# Reading a Binder Against a Fido Domain, Mutation by Mutation

The target is a Fido domain-containing protein from Leptolinea, possibly a single domain of it. Many Fido-domain proteins attach AMP to other proteins.

Target sequence: MTLYLTPQQVLFIHHRLMRETGGDIGLRDLNSLKTVLTRPGQLEKEKELYPGLYKKSAVLLDGLVKEHPFLEGNKRTAIAAVDLFLRINGQRLAADEMEMVRFVRKCAGSPVSLEFITAWVWQYARPLRPVNIASPSTV

The binder is a minibinder of 83 residues.

Starting design: MSDDIEFLFSILSPENRARAEQYKDELLSLDPGSPEFRRVANELLDFLEENISNEAGDIAIYAILSGLSKKQRKVFNAVLRRR

This is the structural model for those sequences.
Amino acid sequence: MTLYLTPQQVLFIHHRLMRETGGDIGLRDLNSLKTVLTRPGQLEKEKELYPGLYKKSAVLLDGLVKEHPFLEGNKRTAIAAVDLFLRINGQRLAADEMEMVRFVRKCAGSPVSLEFITAWVWQYARPLRPVNIASPSTV
Amino acid sequence: MSDDIEFLFSILSPENRARAEQYKDELLSLDPGSPEFRRVANELLDFLEENISNEAGDIAIYAILSGLSKKQRKVFNAVLRRR
């Protein structure tokens, strides 16, 4: 069963990213954020419109990049949100920072297919390593 | 009161929400270039830090900023960065 991000989780991520980089806190459109976050779990006739963790991740990345729910920091937030989405579902995004920046800029600057993004996520997704039982707070 | 602000403030107690809304209304009434604006912004941030969890306070800031002018948001963000 797939776990999905809440607006509150993404707002928290965005806040931290802006504080770390000196960017401004602010939403452009909360409804756009809500819509983007509900899309990966969307059903059509009781069937998932976007089946599979990596396609769901691609829908999330594309939505955050294209809809610009924040006043700034949308690209960085999109990558961080995909990594968190993977992590709450037992995986992580294992691309290095240069590759993450390169890819999200490509998605923002050109029309890329959902299949192209899905393949990229699949390529860099890795299982989370089991955490030490004495330190269960890793998520 | 918009549904967006209701959603963003929903994690606050009624008492804390009323206080946060009072600060938001005060900021709206002030010139962003004034010392009073910066003072009230710091009082709001102190209030959030002292009375509300870090996660809830971070989210509440989005509700407060949603009604401010561009200049007010810019000054508020400058105050926030100095903390």

Nothing here is measured: the structures are modelled, and each verdict on binding is a computed prediction based on how a model scores the interface.

How does the starting design sit? It uses three of its helices. In helix 1, binder F7 lies against target P7, Q8, L30 and K34, while binder D4 and L8 touch target L30. In helix 4, binder Y62 is the hub: it contacts target L11, H14, H15, I25, G26, L27 and F70, and hydrogen-bonds to H14 and to the backbone of L11 and H15. Around it, binder E55 meets target F12, D58 meets H15, I59 meets Q8 and L11, and L65 meets I25. In helix 5, binder R81 forms a salt bridge with target D24, N77 bonds to the backbone of I25, L80 rests on R19, and R73 on L71.

Each variant below is compared with the current lead, which at first is this design.

## F7V/L8V/Y62A/R81F

Problem: Two helix 1 residues become valine, the helix 4 tyrosine becomes alanine, and the helix 5 arginine becomes phenylalanine. What happens to binding?

Solution: The variant is predicted to impair binding severely, so the lead stays. The model finds no reliable pose, leaving no new contacts to read. At stake were F7 and L8 against target L30, Y62's broad set of contacts, and R81's salt bridge with target D24. Probably too much side chain is lost at once, though no single mutation can be blamed.

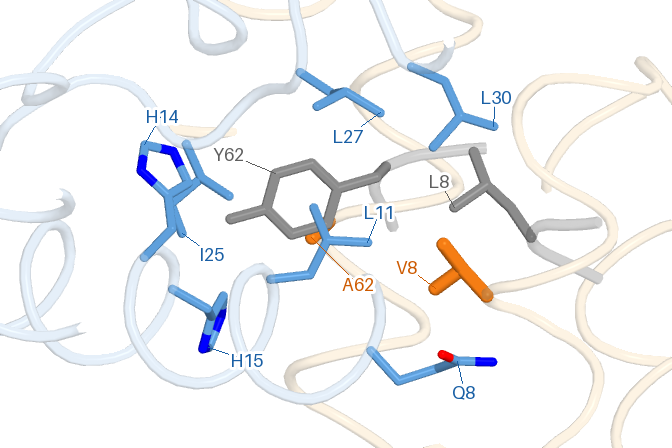
Close-up of binder mutations Y62A and L8V near target Q8, L11, H14, H15, I25, L27 and L30, with old side chains gray, new ones orange and the target blue. Only one of the repeated predictions is pictured each time, with dashes for its possible hydrogen bonds; the text goes by what most predictions agree on, which may be fewer bonds.

## D58Y/L65A/R81I/R83L

Problem: Helix 4 exchanges an acid for tyrosine and a leucine for alanine, while two arginines near the end of the chain turn hydrophobic. Does the interface accept this?

Solution: No; binding is predicted to be strongly impaired, and the lead is kept. Again the pose is unreliable. Before the change, D58 touched target H15, L65 touched I25, R81 paired with D24, and R83 only grazed R19. Losing the positive charge opposite target D24 may contribute, but the four mutations are not separated.

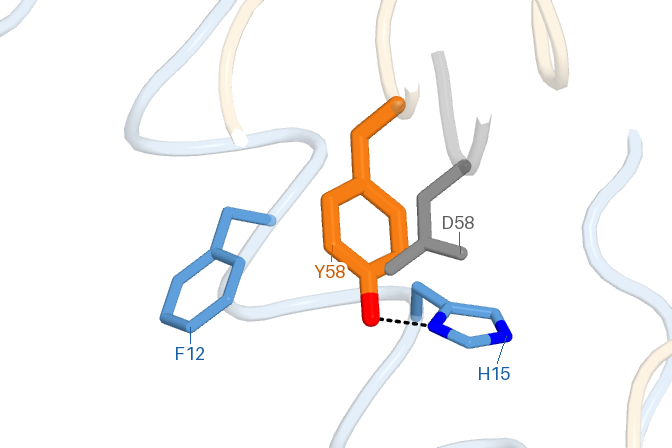
Close-up of binder mutation D58Y beside target F12 and H15.

## N42R/N54E/E55F

Problem: One asparagine becomes arginine in helix 3. In helix 4 another becomes glutamate, and the neighboring glutamate becomes phenylalanine. Better or worse?

Solution: This variant is predicted to improve binding and becomes the current lead. E54 now forms a salt bridge with target R16, where N54 had no lasting contact. F55 covers target Q8 as well as F12, which E55 touched alone. Position 42 stays clear of the target. An acid facing R16 and a greasy ring on F12 are sensible matches, though the shares of the gain are unknown.

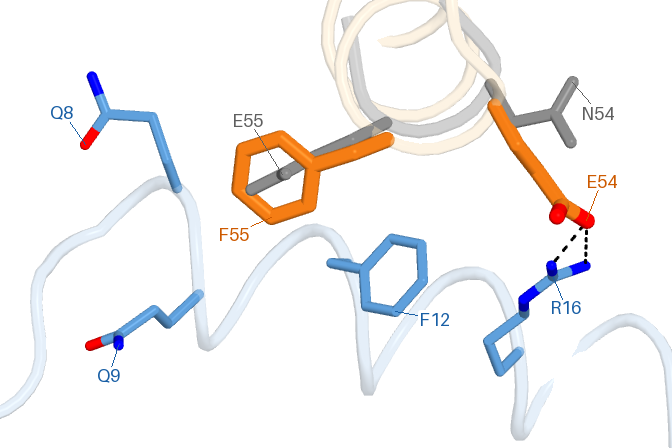
Close-up of binder mutations E55F and N54E near target Q8, Q9, F12 and R16.

## L8F/Y62R/N77Y/R81Y

Problem: Three positions gain an aromatic ring, while the central tyrosine of helix 4 becomes arginine. Do more rings help?

Solution: Binding is predicted to be far worse, so the lead stands. No dependable pose emerges. The side chains replaced include Y62 at the hub, N77 with its bond to the backbone of target I25, and R81 with its salt bridge to D24. Arginine at 62 brings charge in place of an aromatic ring, a plausible but unproven cause.

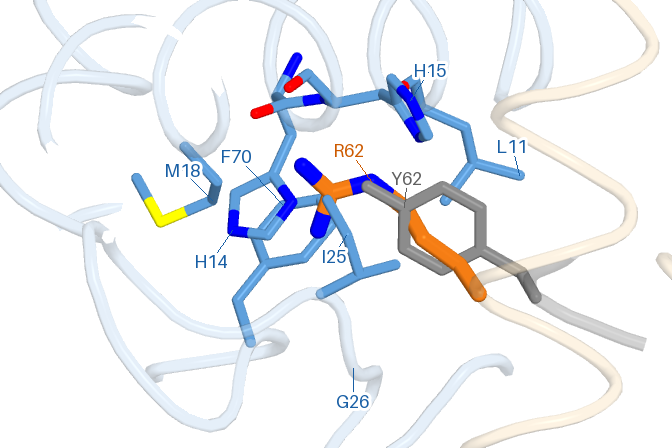
Close-up of binder mutation Y62R, laid onto the earlier design's pose, near target L11, H14, H15, M18, I25, G26 and F70.

## F7W/G67A

Problem: Phenylalanine grows to tryptophan in helix 1, and a helix 4 glycine becomes alanine. Does either matter?

Solution: Together they are predicted to improve binding, and both are carried forward in a new lead. W7 meets the same target residues as F7 did: P7, Q8, L30 and K34. Residue 67 touches nothing on the target before or after. The larger ring may cover the same patch more fully, but the contact lists do not show it, and G67A could contribute too.

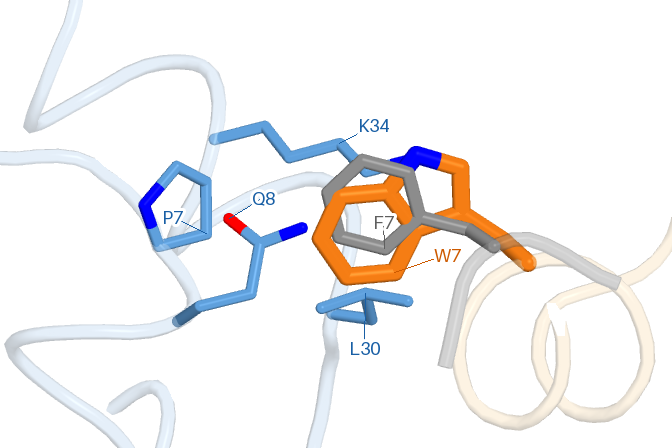
Close-up of binder mutation F7W near target P7, Q8, L30 and K34.

## W7F/F55E

Problem: Position 7 returns to phenylalanine and position 55 to glutamate. What does undoing both cost?

Solution: A great deal: the variant is predicted to impair binding sharply, and the lead remains. F7 keeps all four of W7's contacts. E55 keeps target F12 but gives up Q8 and Q9, and L80 loses R19. A charged side chain probably suits the ring of F12 less well than phenylalanine does, though W7F may share the blame.

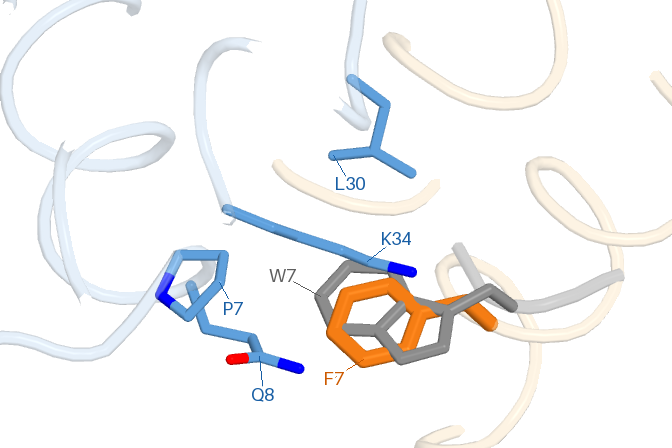
Close-up of binder mutation W7F near target P7, Q8, L30 and K34.

## D58A/I64T

Problem: In helix 4, an aspartate shrinks to alanine and an isoleucine becomes threonine. Is anything lost?

Solution: Hardly anything; predicted binding is about the same, and the lead is not replaced. In the lead, D58 hydrogen-bonds to target H15 and forms a salt bridge with R16. A58 loses both but still touches F12 and H15. E54 also drops R16 and moves against F12. Position 64 does not contact the target. These polar links to R16 and H15 seem dispensable here.

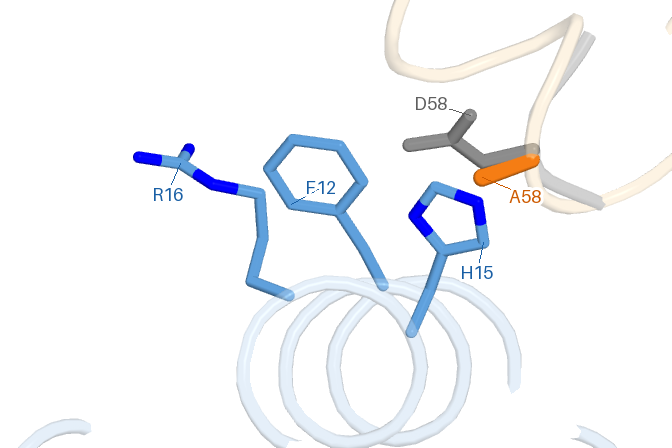
Close-up of binder mutation D58A near target F12, H15 and R16.

## E54D/F55M/L65H/L80F

Problem: An acid shortens, a phenylalanine becomes methionine, and two leucines become histidine and phenylalanine. Can new contacts make up for old ones?

Solution: Apparently not, since binding is predicted to be much impaired and the lead holds. Yet F80 reaches target H15 and M18 beyond L80's R19 and I25, H65 bonds to the backbone of I25, and M55 keeps all of F55's contacts. Against that, D54 loses R16, W7 loses Q8, and I59 loses L11. The larger ring may disturb its neighbors, but the contacts do not settle the cause.

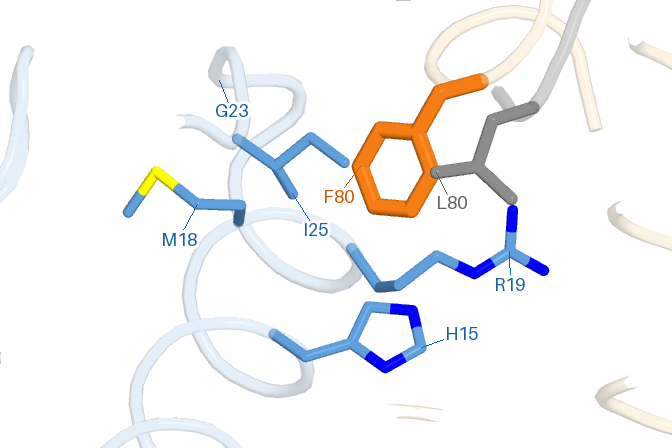
Close-up of binder mutation L80F near target H15, M18, R19, G23 and I25.

## E54M/Y62D

Problem: Helix 4 exchanges a glutamate for methionine and its central tyrosine for aspartate. How does the site respond?

Solution: Badly, with binding predicted to be far weaker, so the lead is unchanged. The model gives no trustworthy pose. The lead had E54 paired with target R16 and Y62 spread across L11, H14, H15, I25, G26, L27 and F70. A small acid cannot replace an aromatic ring there, which probably matters, though E54M changes as well.

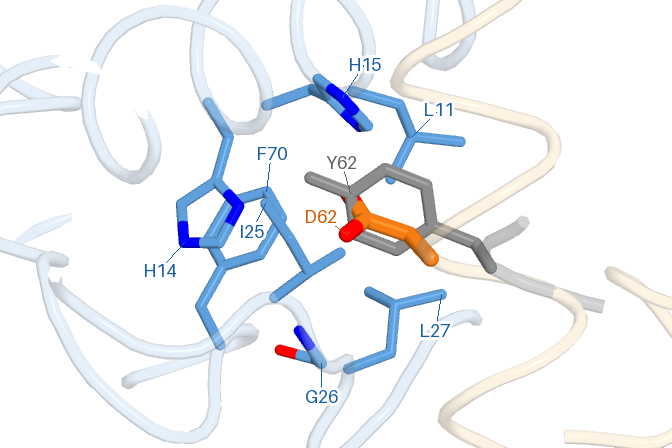
Close-up of binder mutation Y62D, laid onto the earlier design's pose, near target L11, H14, H15, I25, G26, L27 and F70.

## I61M/R83V

Problem: Isoleucine becomes methionine in helix 4, and the arginine at the end of the chain becomes valine. Are these quiet positions?

Solution: Not by this prediction: binding is strongly impaired, and the lead stays. I61 only brushed target H15 and I25, whereas M61 rests squarely on I25. R83's faint touch on R19 disappears. Elsewhere, Y62 loses its bond to the backbone of L11 and L80 loses R19. The longer side chain may push its neighbors out of place, but that is a guess.

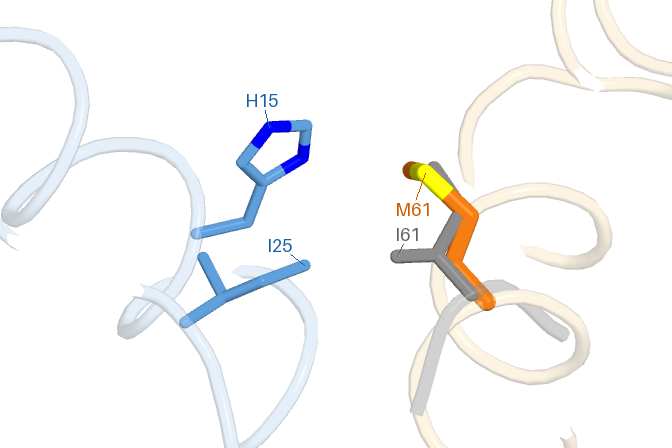
Close-up of binder mutation I61M near target H15 and I25.

## D4E/F55E

Problem: Helix 1's aspartate lengthens to glutamate, and position 55 takes a glutamate too. Do the extra reach and charge help?

Solution: The variant is predicted to impair binding, plainly but less drastically than many others, and the lead is kept. E4 still touches target L30 but now sits near the like charge of target D29. E55 holds F12 and loses Q8 and Q9, while D58 loses its salt bridge with R16. Repulsion between acids is one likely cost, not separable from F55E.

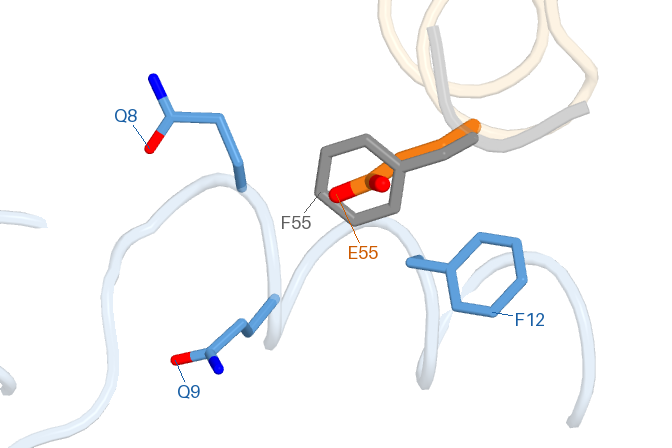
Close-up of binder mutation F55E near target Q8, Q9 and F12.

## F55Y/I59M/R73K/L80A

Problem: Three changes are fairly conservative, and the fourth cuts a leucine to alanine. Does the set pass?

Solution: It does not; predicted binding drops heavily, and the lead survives. Y55 loses target Q9, M59 loses F12, and K73 merely skims L71. A80 loses both R19 and I25. Several small losses of hydrophobic cover probably add up, with no way to rank them.

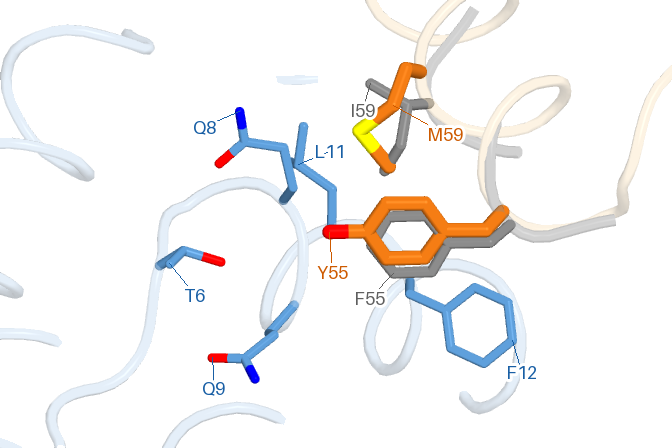
Close-up of binder mutations F55Y and I59M near target T6, Q8, Q9, L11 and F12.

## L8F/R81Y

Problem: A leucine and an arginine both become aromatic, on helices 1 and 5. What is gained, and what is given up?

Solution: The variant is predicted to bind far less well, so nothing is carried forward. F8 adds target L11 to L27 and L30. Y81 touches M18, R19, G22 and I25 and hydrogen-bonds to the backbone of M18 and G23. But R81's salt bridge with D24 is gone, and so is K74's. Lost charge pairing with D24 probably outweighs the added contacts.

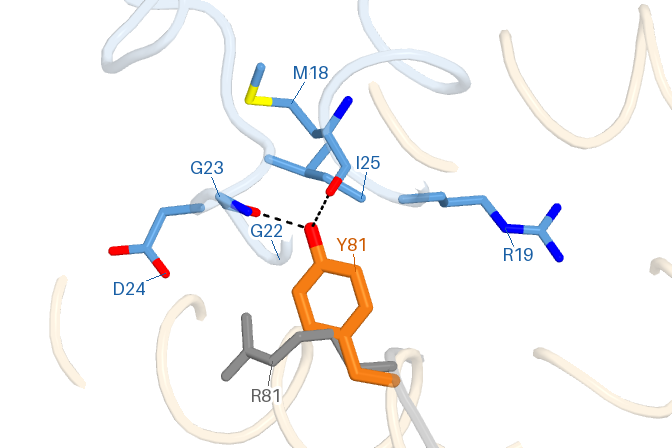
Close-up of binder mutation R81Y near target M18, R19, G22, G23, D24 and I25.

## D4Y/R81Y

Problem: Tyrosine appears again at position 81, now with another at position 4. Does the new partner change the answer?

Solution: No, binding is again predicted to be greatly impaired, and the lead remains. This time the pose itself is unreliable. D4 had touched target L30, and R81 had held D24 and G22. The missing positive charge near D24 is again a reasonable suspect, with D4Y also in play.

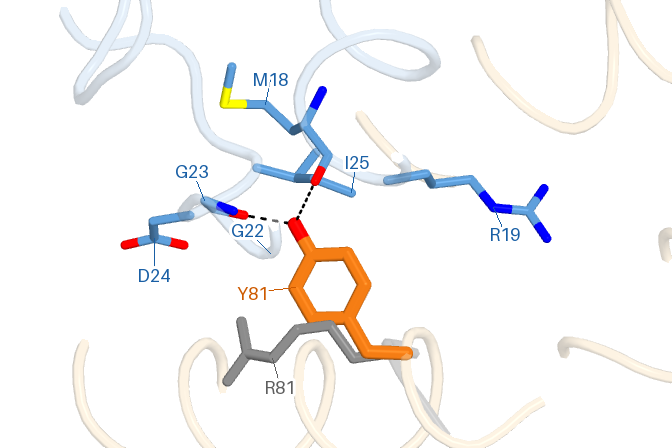
Close-up of binder mutation R81Y, from the variant with D4Y, near target M18, R19, G22, G23, D24 and I25.

## F55S/D58L/I59W/L80D

Problem: Two hydrophobic residues turn polar, an acid turns hydrophobic, and an isoleucine becomes tryptophan. Can the interface be rearranged this way?

Solution: Binding is predicted to be far worse, and the lead is retained. S55 just grazes target Q8. L58 keeps F12 and H15 without the polar links to H15 and R16. W59 gains P7 but loses F12. D80 replaces its hydrophobic contacts with hydrogen bonds, one to H15 and one from its own backbone to R19. Less greasy cover at 55 and 80 is the likeliest problem.

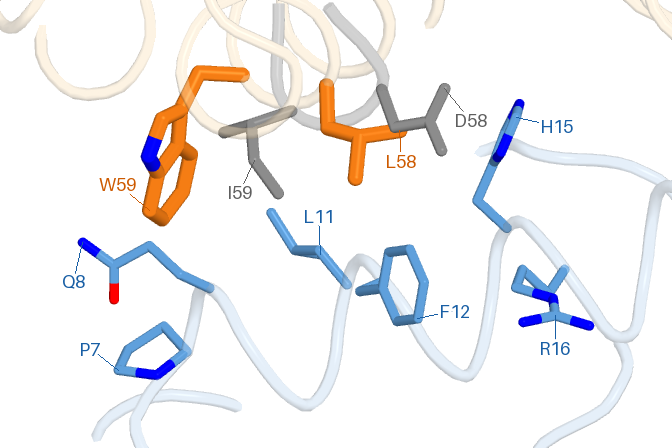
Close-up of binder mutations I59W and D58L near target P7, Q8, L11, F12, H15 and R16.

## E54D/I59F/L80H/R83E

Problem: An acid shortens, isoleucine becomes phenylalanine, leucine becomes histidine, and the last arginine reverses its charge. Which way does binding go?

Solution: Sharply down, according to the prediction, so the lead stays in place. D54 hardly reaches target R16, and F59 loses F12. H80 gains a hydrogen bond to H15 but gives up I25. E83, like R83, makes only slight contact with R19. An acid beside an arginine should be favorable, so the trouble probably lies elsewhere in the set.

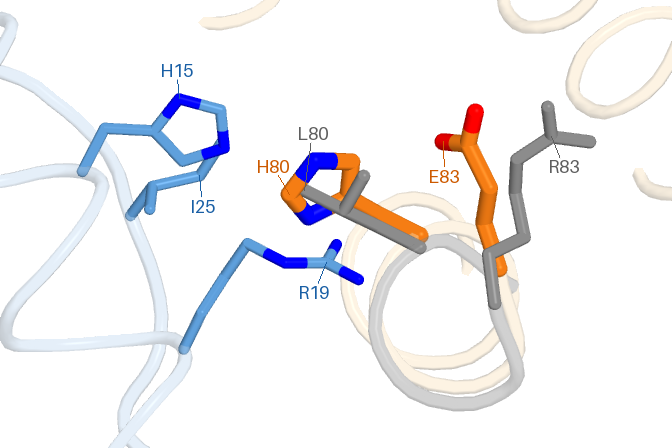
Close-up of binder mutations L80H and R83E near target H15, R19 and I25.

## G57A/Y62H/I64T

Problem: The central tyrosine becomes histidine, alongside two changes elsewhere in helix 4. Can the hub take it?

Solution: Yes, in that predicted binding is essentially unchanged, though the lead is not replaced. H62 keeps target L11, H14 and I25 and the bond to the backbone of L11. It loses H15, G26, L27 and F70. Positions 57 and 64 make no target contact. Histidine is still aromatic and polar, which may be why fewer contacts suffice.

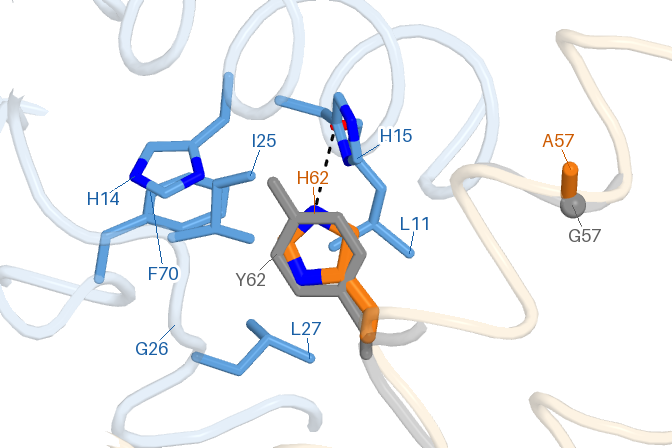
Close-up of binder mutations Y62H and G57A near target L11, H14, H15, I25, G26, L27 and F70.

## E54D/D58H

Problem: One helix 4 acid shortens and another becomes histidine. How much does the charge facing target R16 matter?

Solution: Little, it seems: binding is predicted to stay about level, and the lead is unchanged. D54 loses the salt bridge with R16 and only skims F12. H58 also loses its link to R16 but keeps F12 and H15. Those two contacts may be enough at position 58.

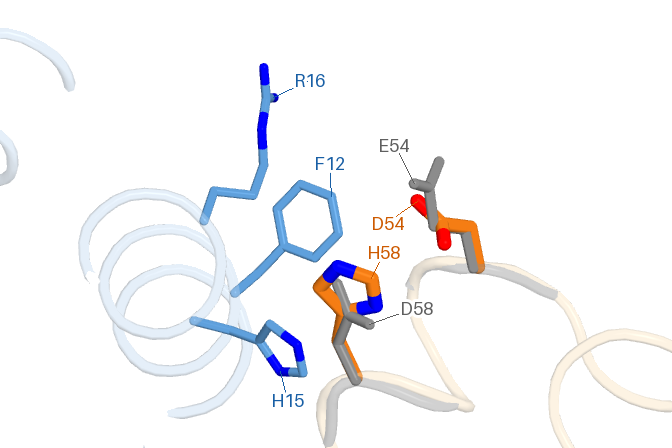
Close-up of binder mutations D58H and E54D near target F12, H15 and R16.

## D3E/S10G/D58A/Y62H

Problem: D58A and Y62H now come together, with two changes in helix 1. Do they add up?

Solution: The combination is predicted to improve binding, and all four mutations enter the lead. A58 keeps target F12 and H15. H62 keeps L11, H14, I25 and F70, with its bond to the backbone of L11. E54 gains F12. Positions 3 and 10 do not touch the target. Overall there are fewer contacts than before, so the contacts do not explain the gain.

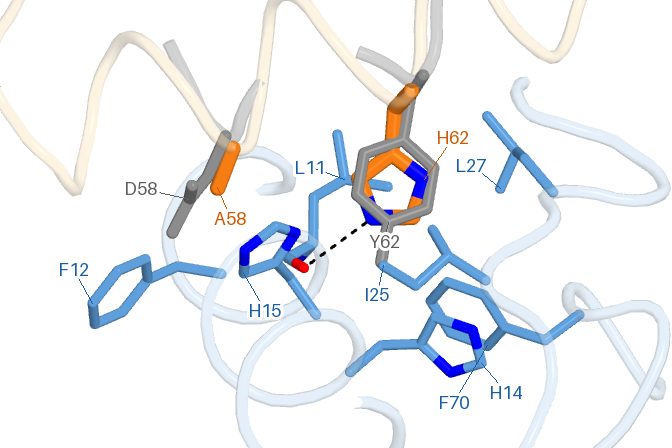
Close-up of binder mutations Y62H and D58A near target L11, F12, H14, H15, I25, L27 and F70.

## The final design

That last variant is the overall best, with binding predicted to be far better than the starting design's. It carries D3E/F7W/S10G/N42R/N54E/E55F/D58A/Y62H/G67A.

Final design: MSEDIEWLFGILSPENRARAEQYKDELLSLDPGSPEFRRVARELLDFLEENISEFAGAIAIHAILSALSKKQRKVFNAVLRRR

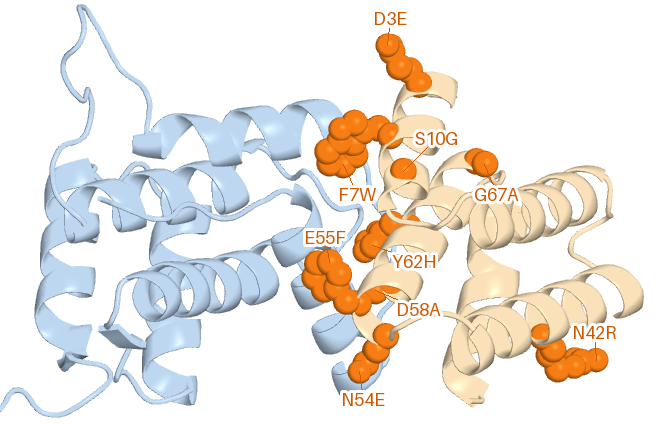
The whole final complex, with the target pale blue, the binder pale orange, and the side chains that differ from the start shown as orange spheres.

## What this target wants from a binder

The predictions favor a greasy, partly aromatic face on helices 1 and 4, held at one edge by charge from helix 5. Most mutations were tried in groups, so these are leanings, not proofs.

At binder position 7, a wide aromatic suits target P7, Q8, L30 and K34, with tryptophan ahead of phenylalanine. At position 55, phenylalanine suits Q8, Q9 and F12; every set that replaced it with glutamate, methionine, tyrosine or serine did worse. At position 62, by L11, H14 and I25, tyrosine and histidine both serve, while alanine, arginine and aspartate appear only in sets that fail badly. Leucine at 8, 65 and 80 and isoleucine at 59 are best left alone, since every set that changed them was far worse.

Position 81 wants arginine for target D24: phenylalanine, isoleucine and tyrosine all appear in poor sets. Position 58 is more forgiving, accepting aspartate, alanine or histidine, whereas tyrosine and leucine came with heavy losses. An acid at 54 can pair with R16, but that salt bridge looks optional.

What should be avoided? Chiefly, trading a well-matched side chain for a bulkier one just to touch more of the target. L80F, I61M and R81Y each gained contacts, yet every set containing them was predicted to bind far worse.